Nanobody mutations at a β-sheet site on a Streptomyces glyoxalase-like domain-containing protein

A binder for this site must cover exposed nonpolar side chains while accommodating the carboxylates scattered among them, which are costly to bury without a polar partner. The site, formed mostly by β-strands, belongs to a glyoxalase-like domain-containing protein from Streptomyces. All structures and binding effects described here are computed predictions rather than measurements.

Target sequence: MDISDDGPELAPEWRDAGHNVCGILRGHGVSAVAELFVRAGWRSDSSSWEGYEVQTRWCRVELDPLDRAETLLNGVVDPGRLDVLASLLSRFGVGFVLELYDESGGLLREVTG

Starting nanobody (VHH) sequence: EVQLVESGGGLVQAGESLRLSCAASGSSWGYYEFGWYRQPPGKQREGVAAINPHIHHAYAESVKGRFAISKANAKNTVYLQMNSLRPEDTAVYYCKVNHFLGWYWGQGTQVTVSS

In silico complex, binder last:
Amino acid sequence: MDISDDGPELAPEWRDAGHNVCGILRGHGVSAVAELFVRAGWRSDSSSWEGYEVQTRWCRVELDPLDRAETLLNGVVDPGRLDVLASLLSRFGVGFVLELYDESGGLLREVTG
Amino acid sequence: EVQLVESGGGLVQAGESLRLSCAASGSSWGYYEFGWYRQPPGKQREGVAAINPHIHHAYAESVKGRFAISKANAKNTVYLQMNSLRPEDTAVYYCKVNHFLGWYWGQGTQVTVSS
Repeated sequence: MDISDDGPELAPEWRDAGHNVCGILRGHGVSAVAELFVRAGWRSDSSSWEGYEVQTRWCRVELDPLDRAETLLNGVVDPGRLDVLASLLSRFGVGFVLELYDESGGLLREVTG
Repeated sequence: EVQLVESGGGLVQAGESLRLSCAASGSSWGYYEFGWYRQPPGKQREGVAAINPHIHHAYAESVKGRFAISKANAKNTVYLQMNSLRPEDTAVYYCKVNHFLGWYWGQGTQVTVSS
């Protein structure tokens, strides 16, 4: 199933930013996770083999399937809004571990739910 | 630009082991996440394993306990140790990296497991 929807795009100040967030999402497969983001008002596009790119003004991530119940998340997030992303995933009923990195690859934060 | 080169595929019998390698070039800073994916004949690509710098490992349920992903940071190389291979593990295996500059894929290496 192809989950695509119009929505806000990443704000210009983040469009050339390097990737700084990764995570493992549990309990849902990639299409279900993408749909939950779309229901929350995020833009969704097919990105790669069976994956989706979801975005809003402060976050753009690729969602990659690992299996039917696990999804990998990678991309860019406004560091000041990592807790907003975590709260959203919690409201989705999605288990998660998110890691935020600085430009040298050092771990800044880890958030679990 | 990052280039990924997979190796270690081949033809083996059920129950045997193989180790796949994915060597990354072109960057002086660390990678955030490596993943192994596979595409069985006539089927959709599926995830196999992933390794993050700080979350360690994630595995697809079908390979848990049989496959192990690891990194050699000094070589910019990621490995997939595949033990107790089964015919259903037959596929082209691809390496993917989430890099500061973007996502990169390897060309794939064939693994064939005969019964």

Numbering is sequential along each chain and follows no antibody scheme. Mutations are always in the binder, and each mutant is compared with the running best, initially the starting design.

1. The first mutant combines N52L and P53G in CDR2 with F100P in CDR3. N52 only grazes target C22, I24 and E99, P53 rests on target Y101, and F100 touches target G18 and shares a backbone hydrogen bond with target H19. The predicted gain is large, and this becomes the running best. L52 packs against target C22, G23, I24 and E99, the G53 backbone hydrogen-bonds to target E99, and P100 keeps the backbone bond. Leucine probably suits this largely nonpolar patch better than an amide does, though the three contributions cannot be separated.

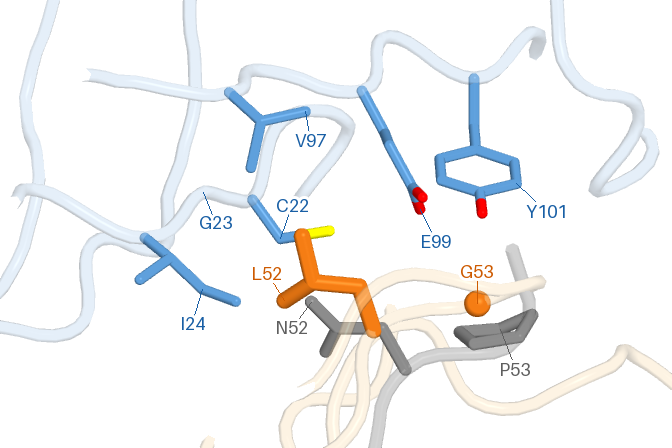
N52L and P53G beside target C22, G23, I24, E99 and Y101, with old side chains gray, new ones orange and target residues blue. Throughout, dashed lines are the polar contacts of just the one model drawn; some don't hold up in repeat predictions, and the text doesn't count them.

2. A50S and Y59T alter CDR2, where A50 contacts target L72 and Y59 brushes target L66, D67 and E70. The predicted effect is strongly negative. Neither new residue holds a contact, and the binder shifts, separating its Q44 and R45 from target E50 and W49. A hydroxyl at position 50 may be poorly suited to a leucine neighbour.

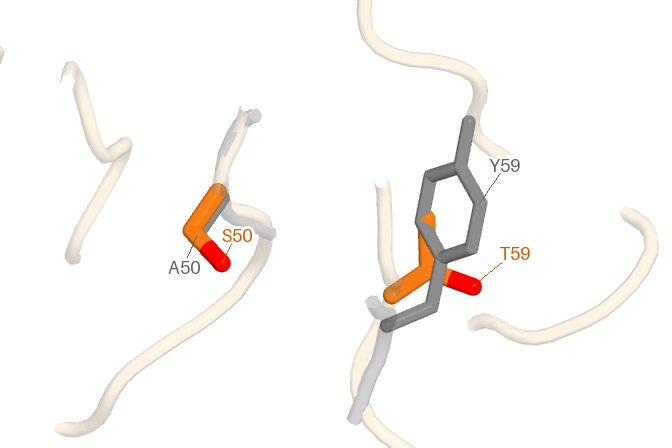
A50S and Y59T, with the earlier binder superposed on the new pose and no target residue near enough to draw.

3. E33D in CDR1 accompanies G53A. E33 touches target L72 and hydrogen-bonds to target N74, close to the like charge of target D64, while the G53 backbone bonds to target E99. This mutant is a far poorer predicted binder. D33 now touches target C22 and A53 meets target Y101, contacts that apparently do not repay the lost hydrogen bonds.

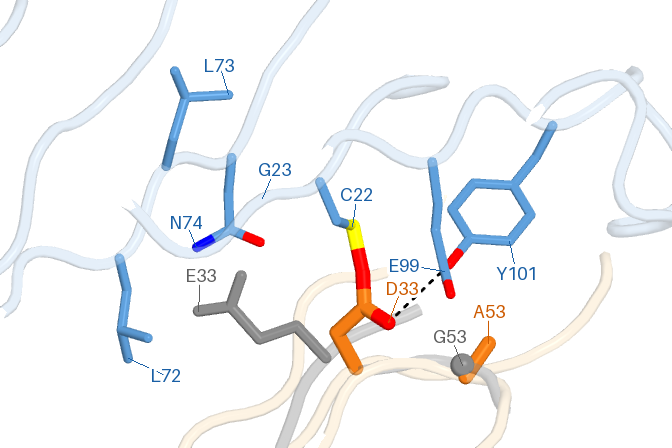
E33D and G53A with target C22, L72, N74, E99 and Y101.

4. W29K, Y59K and G102L change one residue in each CDR. W29 lies against target E103, whereas Y59 only skims target L66, D67 and E70, and G102 target H19. A large predicted loss results. The binder cannot be placed reliably, so contacts offer no explanation.

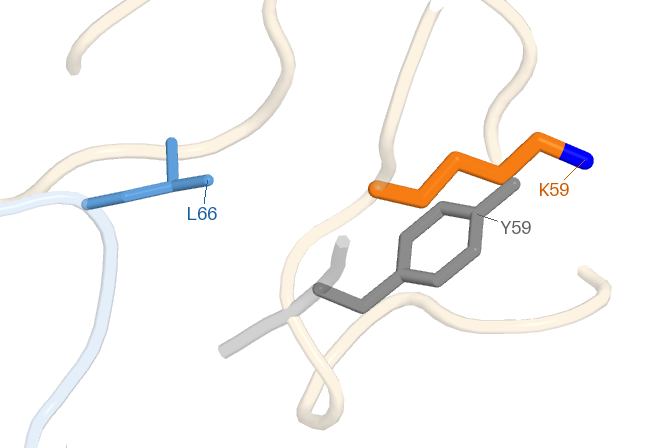
Y59K beside target L66.

5. G53D and P100V replace residues whose backbones bond to target E99 and H19, respectively. The pair is predicted to be neutral, and the running best stays. D53 loses its bond, V100 keeps its own and reaches target G18, and binder W29 bonds to the backbone of target S104. These gains may offset the loss.

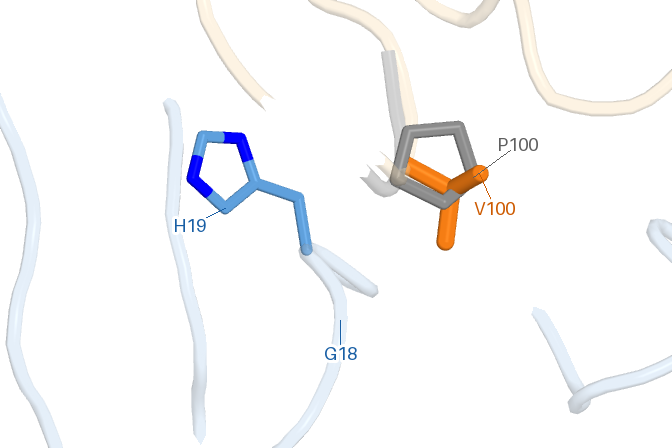
P100V with target G18 and H19.

6. Y32L in CDR1 is paired with L52I. Y32 contacts target H19, C22 and Y101, and L52 covers target C22, G23, I24 and E99. The mutant is inferior by the score. L32 retains the same partners, but I52 exchanges target I24 and E99 for L72, and binder A58 also leaves target I24. The β-branched isomer may fit this patch less well despite similar hydrophobicity.

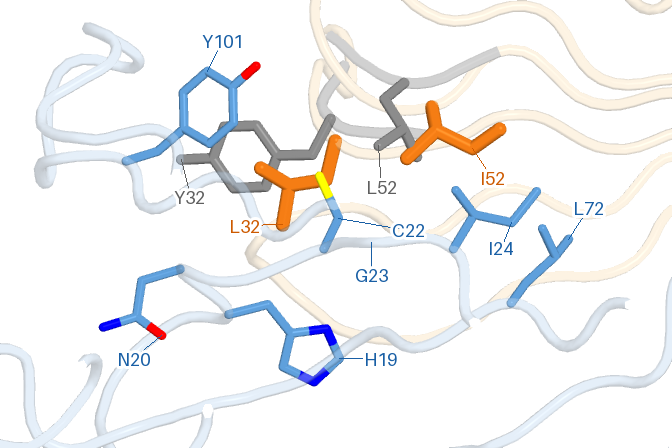
L52I and Y32L among target H19, C22, G23, I24, L72 and Y101.

7. A50T enlarges the alanine touching target L72, and P100F restores the original residue where the backbone bonds to target H19. Together they are predicted to be highly deleterious. No dependable pose emerges. Because the starting design accommodates F100, crowding by threonine is a plausible but unproven cause.

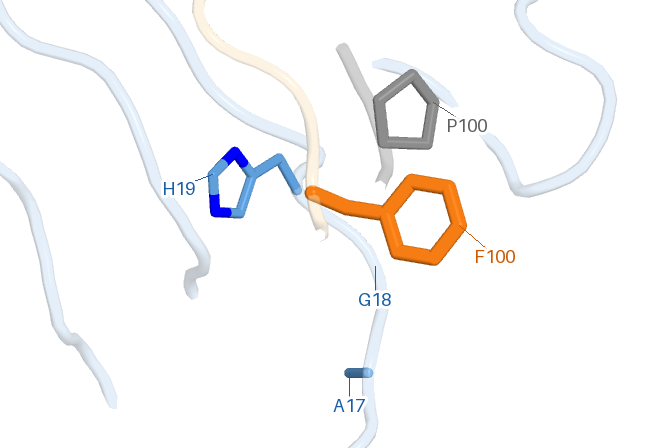
P100F near target A17, G18 and H19, with the mutant superposed on the earlier pose.

8. L52K and G53Y replace the leucine on target C22, G23, I24 and E99 and the glycine bonded to target E99. The predicted loss is large. The binding mode becomes uncertain, so it is only an inference that a charge and a bulky ring are hard to accommodate here.

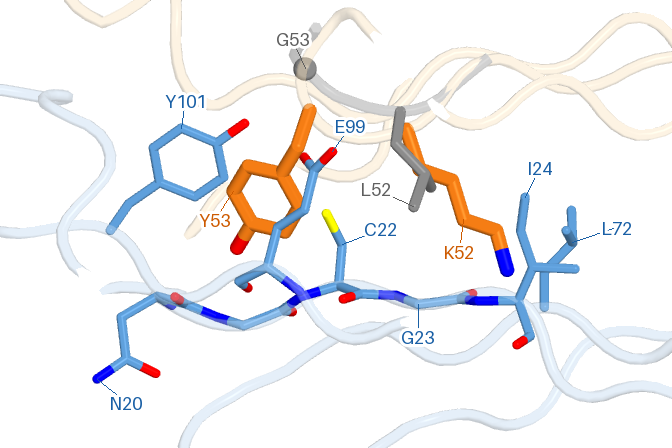
L52K and G53Y near target C22, I24, E99 and Y101, with the mutant superposed on the earlier pose.

9. E33S comes with W103K in CDR3. E33 touches target L72 and bonds to target N74 near the acidic target D64, while W103 lies on target H19, E62 and N74, hydrogen-bonding to the latter two. The predicted effect is positive, and both mutations are carried forward. S33 preserves the bond to target N74 and K103 forms a salt bridge with target E62, although binder H99 loses its backbone bond to target H19. Removing a negative charge and adding a positive one probably complements this acidic strand.

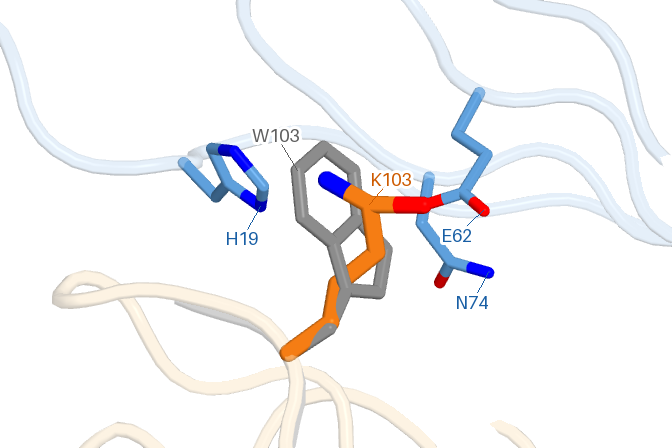
W103K with target H19, E62 and N74.

10. L52V, G53N and I55Q all fall in CDR2. L52 occupies the patch around target I24, the G53 backbone now bonds to target E99 and Y101, and I55 scarcely reaches target E99. By the score, the mutant is far inferior. V52 keeps only target G23 and I24, Q55 has no stable partner, and both N53 and binder H54 lack the backbone bonds to target E99 and Y101. Reduced packing and a disturbed loop may both contribute.

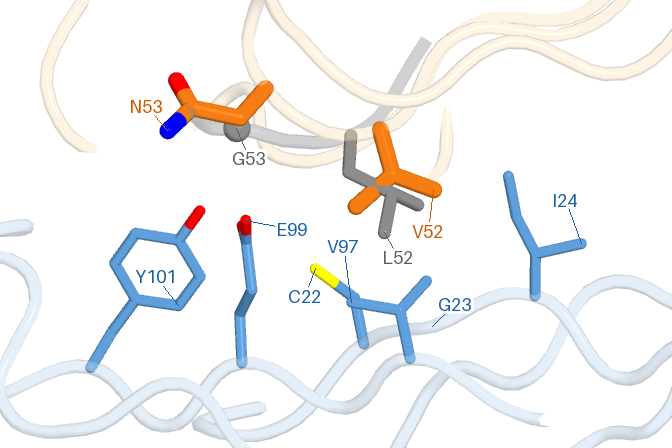
L52V and G53N with target C22, G23, I24, E99 and Y101.

11. Y32L, L52N and N98T are made together. Y32 now has no persistent contact, L52 covers the patch around target I24, and N98 in CDR3 touches target N74. The result is a much poorer predicted binder. L32 meets target H19, C22 and Y101, T98 stays on target N74, and N52 touches target I24 and bonds to the target G23 backbone. However, binder S33 and G53 lose bonds to target N74 and E99, suggesting that the new contacts come at a wider cost.

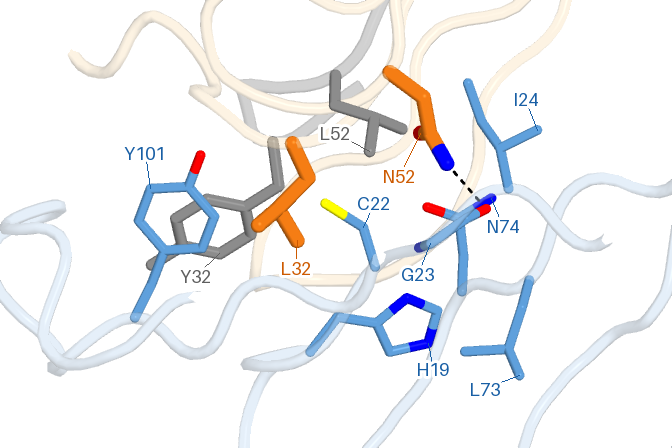
L52N and Y32L with target H19, C22, G23, I24 and Y101.

12. G53P is combined with H99Y and P100V in CDR3. G53 bonds to target E99 and Y101, H99 grazes target H19, and P100 touches target G18 and bonds to target H19. The combination is predicted to be deleterious. P53 lies on target C22 and Y101, Y99 remains marginal, and V100 keeps only target G18. The loss of backbone bonds at positions 53 and 100 is a likely reason.

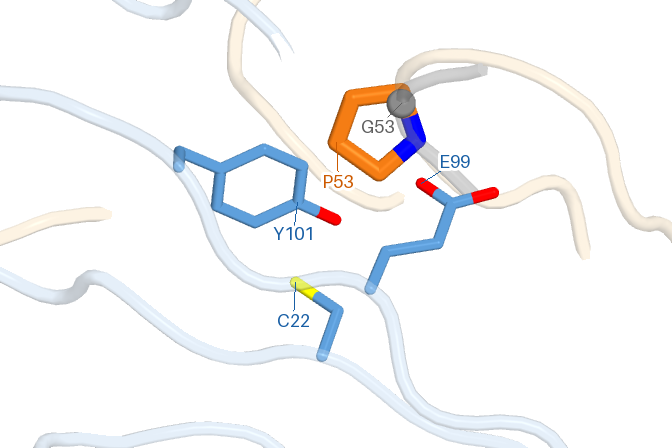
G53P beside target C22, E99 and Y101.

13. L52G removes the side chain on the patch around target I24, and K96N replaces a CDR3 lysine salt-bridged to target D64. The predicted effect is negative and large. G52 just reaches target E99, N96 finds no lasting partner, and binder K103 no longer packs against target E62. Lost nonpolar burial, lost charge pairing or both could be responsible.

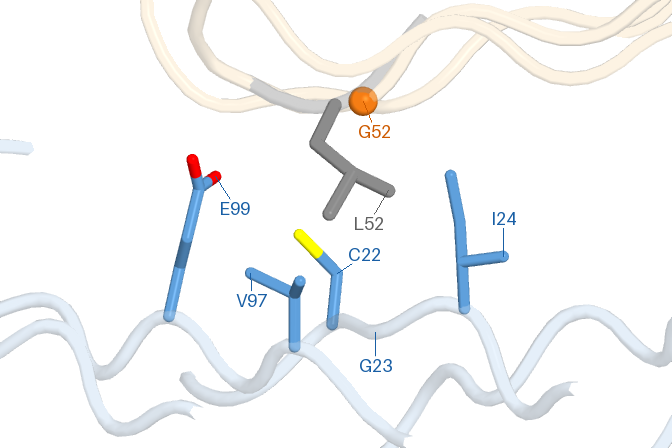
L52G with target C22, G23, I24, V97 and E99.

14. G30N changes a CDR1 residue with no stable contact, and H99F one that only brushes target H19. This is a better predicted binder and becomes the running best. N30 still has no partner, but F99 nestles among target H19, N20, V21, C22 and Y101. Binder W29, G47 and A60 gain contacts with target Y101, L66 and D67, respectively, while S33 and N98 loosen from target N74. Burial of the phenyl ring, less polar than histidine or tyrosine, is the likeliest explanation, although it is not tested alone.

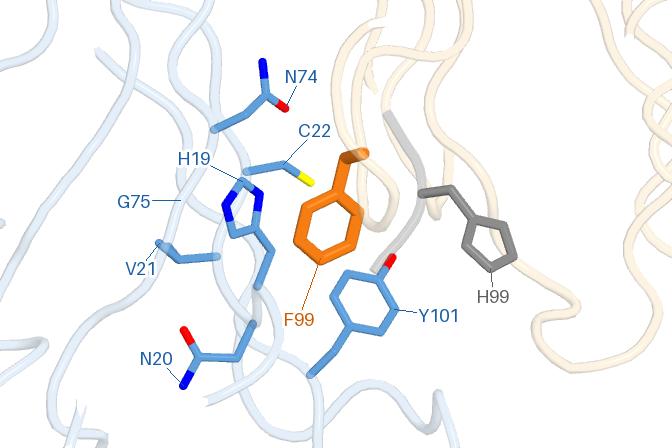
H99F among target H19, N20, V21, C22 and Y101, with the earlier binder superposed on the new pose.

15. H54T and H56V replace two CDR2 histidines. H54 touches target L107 and bonds through its backbone to target E99 and Y101, while H56 lies on target V97 and E99 and hydrogen-bonds to target E110. A large predicted loss follows. T54 retains only the bond to target Y101, and V56 merely skims target I24. Valine cannot donate a side-chain hydrogen bond, and both smaller residues probably cover this area less well.

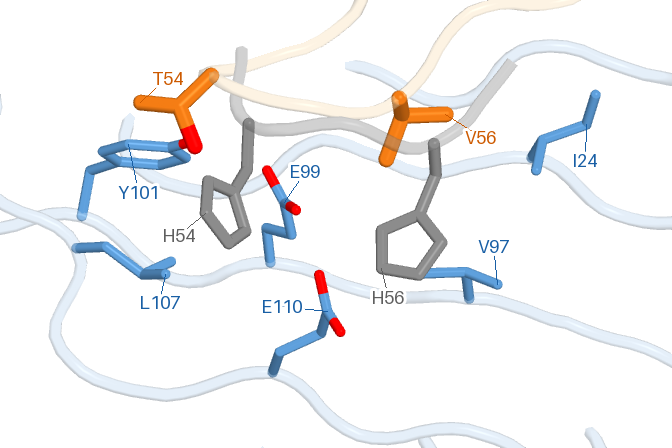
H54T and H56V with target V97, E99, Y101, L107 and E110.

16. Y32I is combined with H56V. Y32 lacks a steady partner, whereas H56 engages target V97, E99 and E110. The mutant is far inferior by the score. I32 gains target C22 and Y101, but V56 hardly reaches the former partners, and the pose shifts, taking binder W29 and Y31 off target Y101. Two large losses sharing H56V point to the histidine without isolating it.

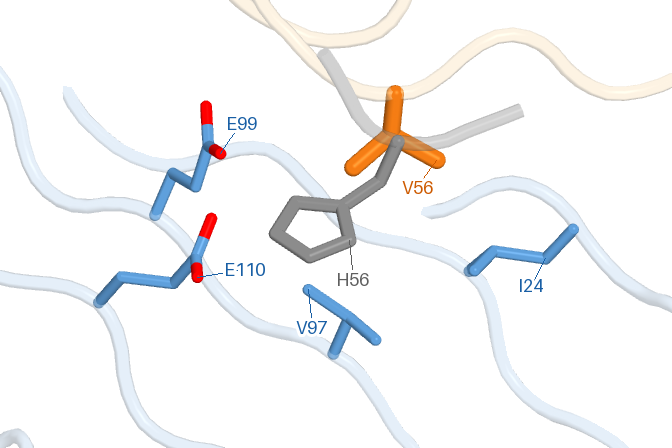
H56V with target I24, V97, E99 and E110.

17. W29A and N98V replace a tryptophan resting on target Y101 and G105 and an asparagine loosely adjoining target L72 and N74. They are predicted to be strongly deleterious. A29 holds no contact, and although V98 packs against target H19 and N74, binder F99 loses target H19 and N20. Removal of the indole and displacement of F99 may each matter.

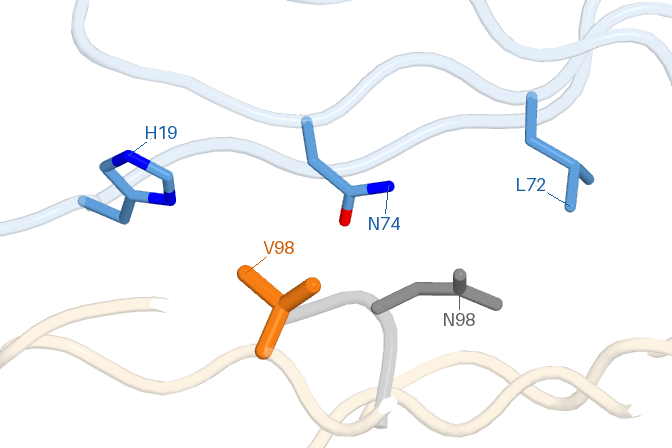
N98V with target H19, L72 and N74.

The best design overall is mutant 14, which carries G30N, E33S, N52L, P53G, H99F, F100P and W103K. It is a far better predicted binder than the start, and its interface is modelled with confidence.

Final sequence: EVQLVESGGGLVQAGESLRLSCAASGSSWNYYSFGWYRQPPGKQREGVAAILGHIHHAYAESVKGRFAISKANAKNTVYLQMNSLRPEDTAVYYCKVNFPLGKYWGQGTQVTVSS

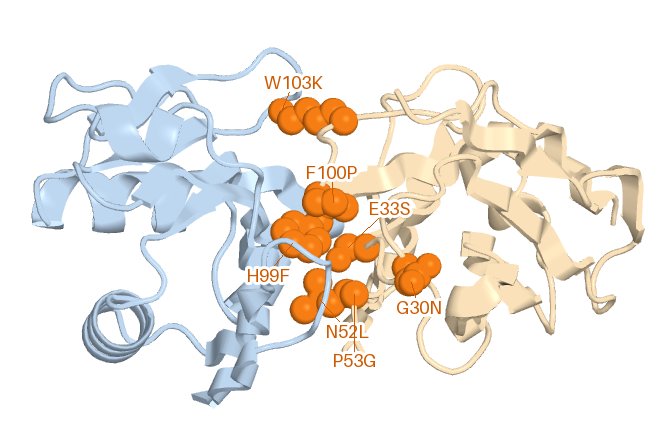
The whole final complex, with the target pale blue, the binder pale orange and side chains that differ from the start as orange spheres.

Since every mutant changes several residues, preferences at single positions remain inferences. The predictions favor a CDR2 with leucine at 52 over target C22, G23 and I24, a small alanine at 50, and glycine at 53, although aspartate is tolerated there alongside P100V. Histidines at 54 and 56 supply packing and hydrogen bonds around target E99, Y101 and E110. In CDR3, they favor phenylalanine at 99 between target H19 and Y101, and a backbone bond from position 100 to target H19. Lysines at 96 and 103, with a neutral serine at 33, suit the region of target E62 and D64. Binder W29 covers target Y101, while framework Y37, R45 and W105 pack around target W49. The predictions disfavor smaller, β-branched or polar residues at 52, hydroxyl groups at 50, removal of the rings at 29, 54 and 56, and most changes that break the CDR2 backbone hydrogen bonds.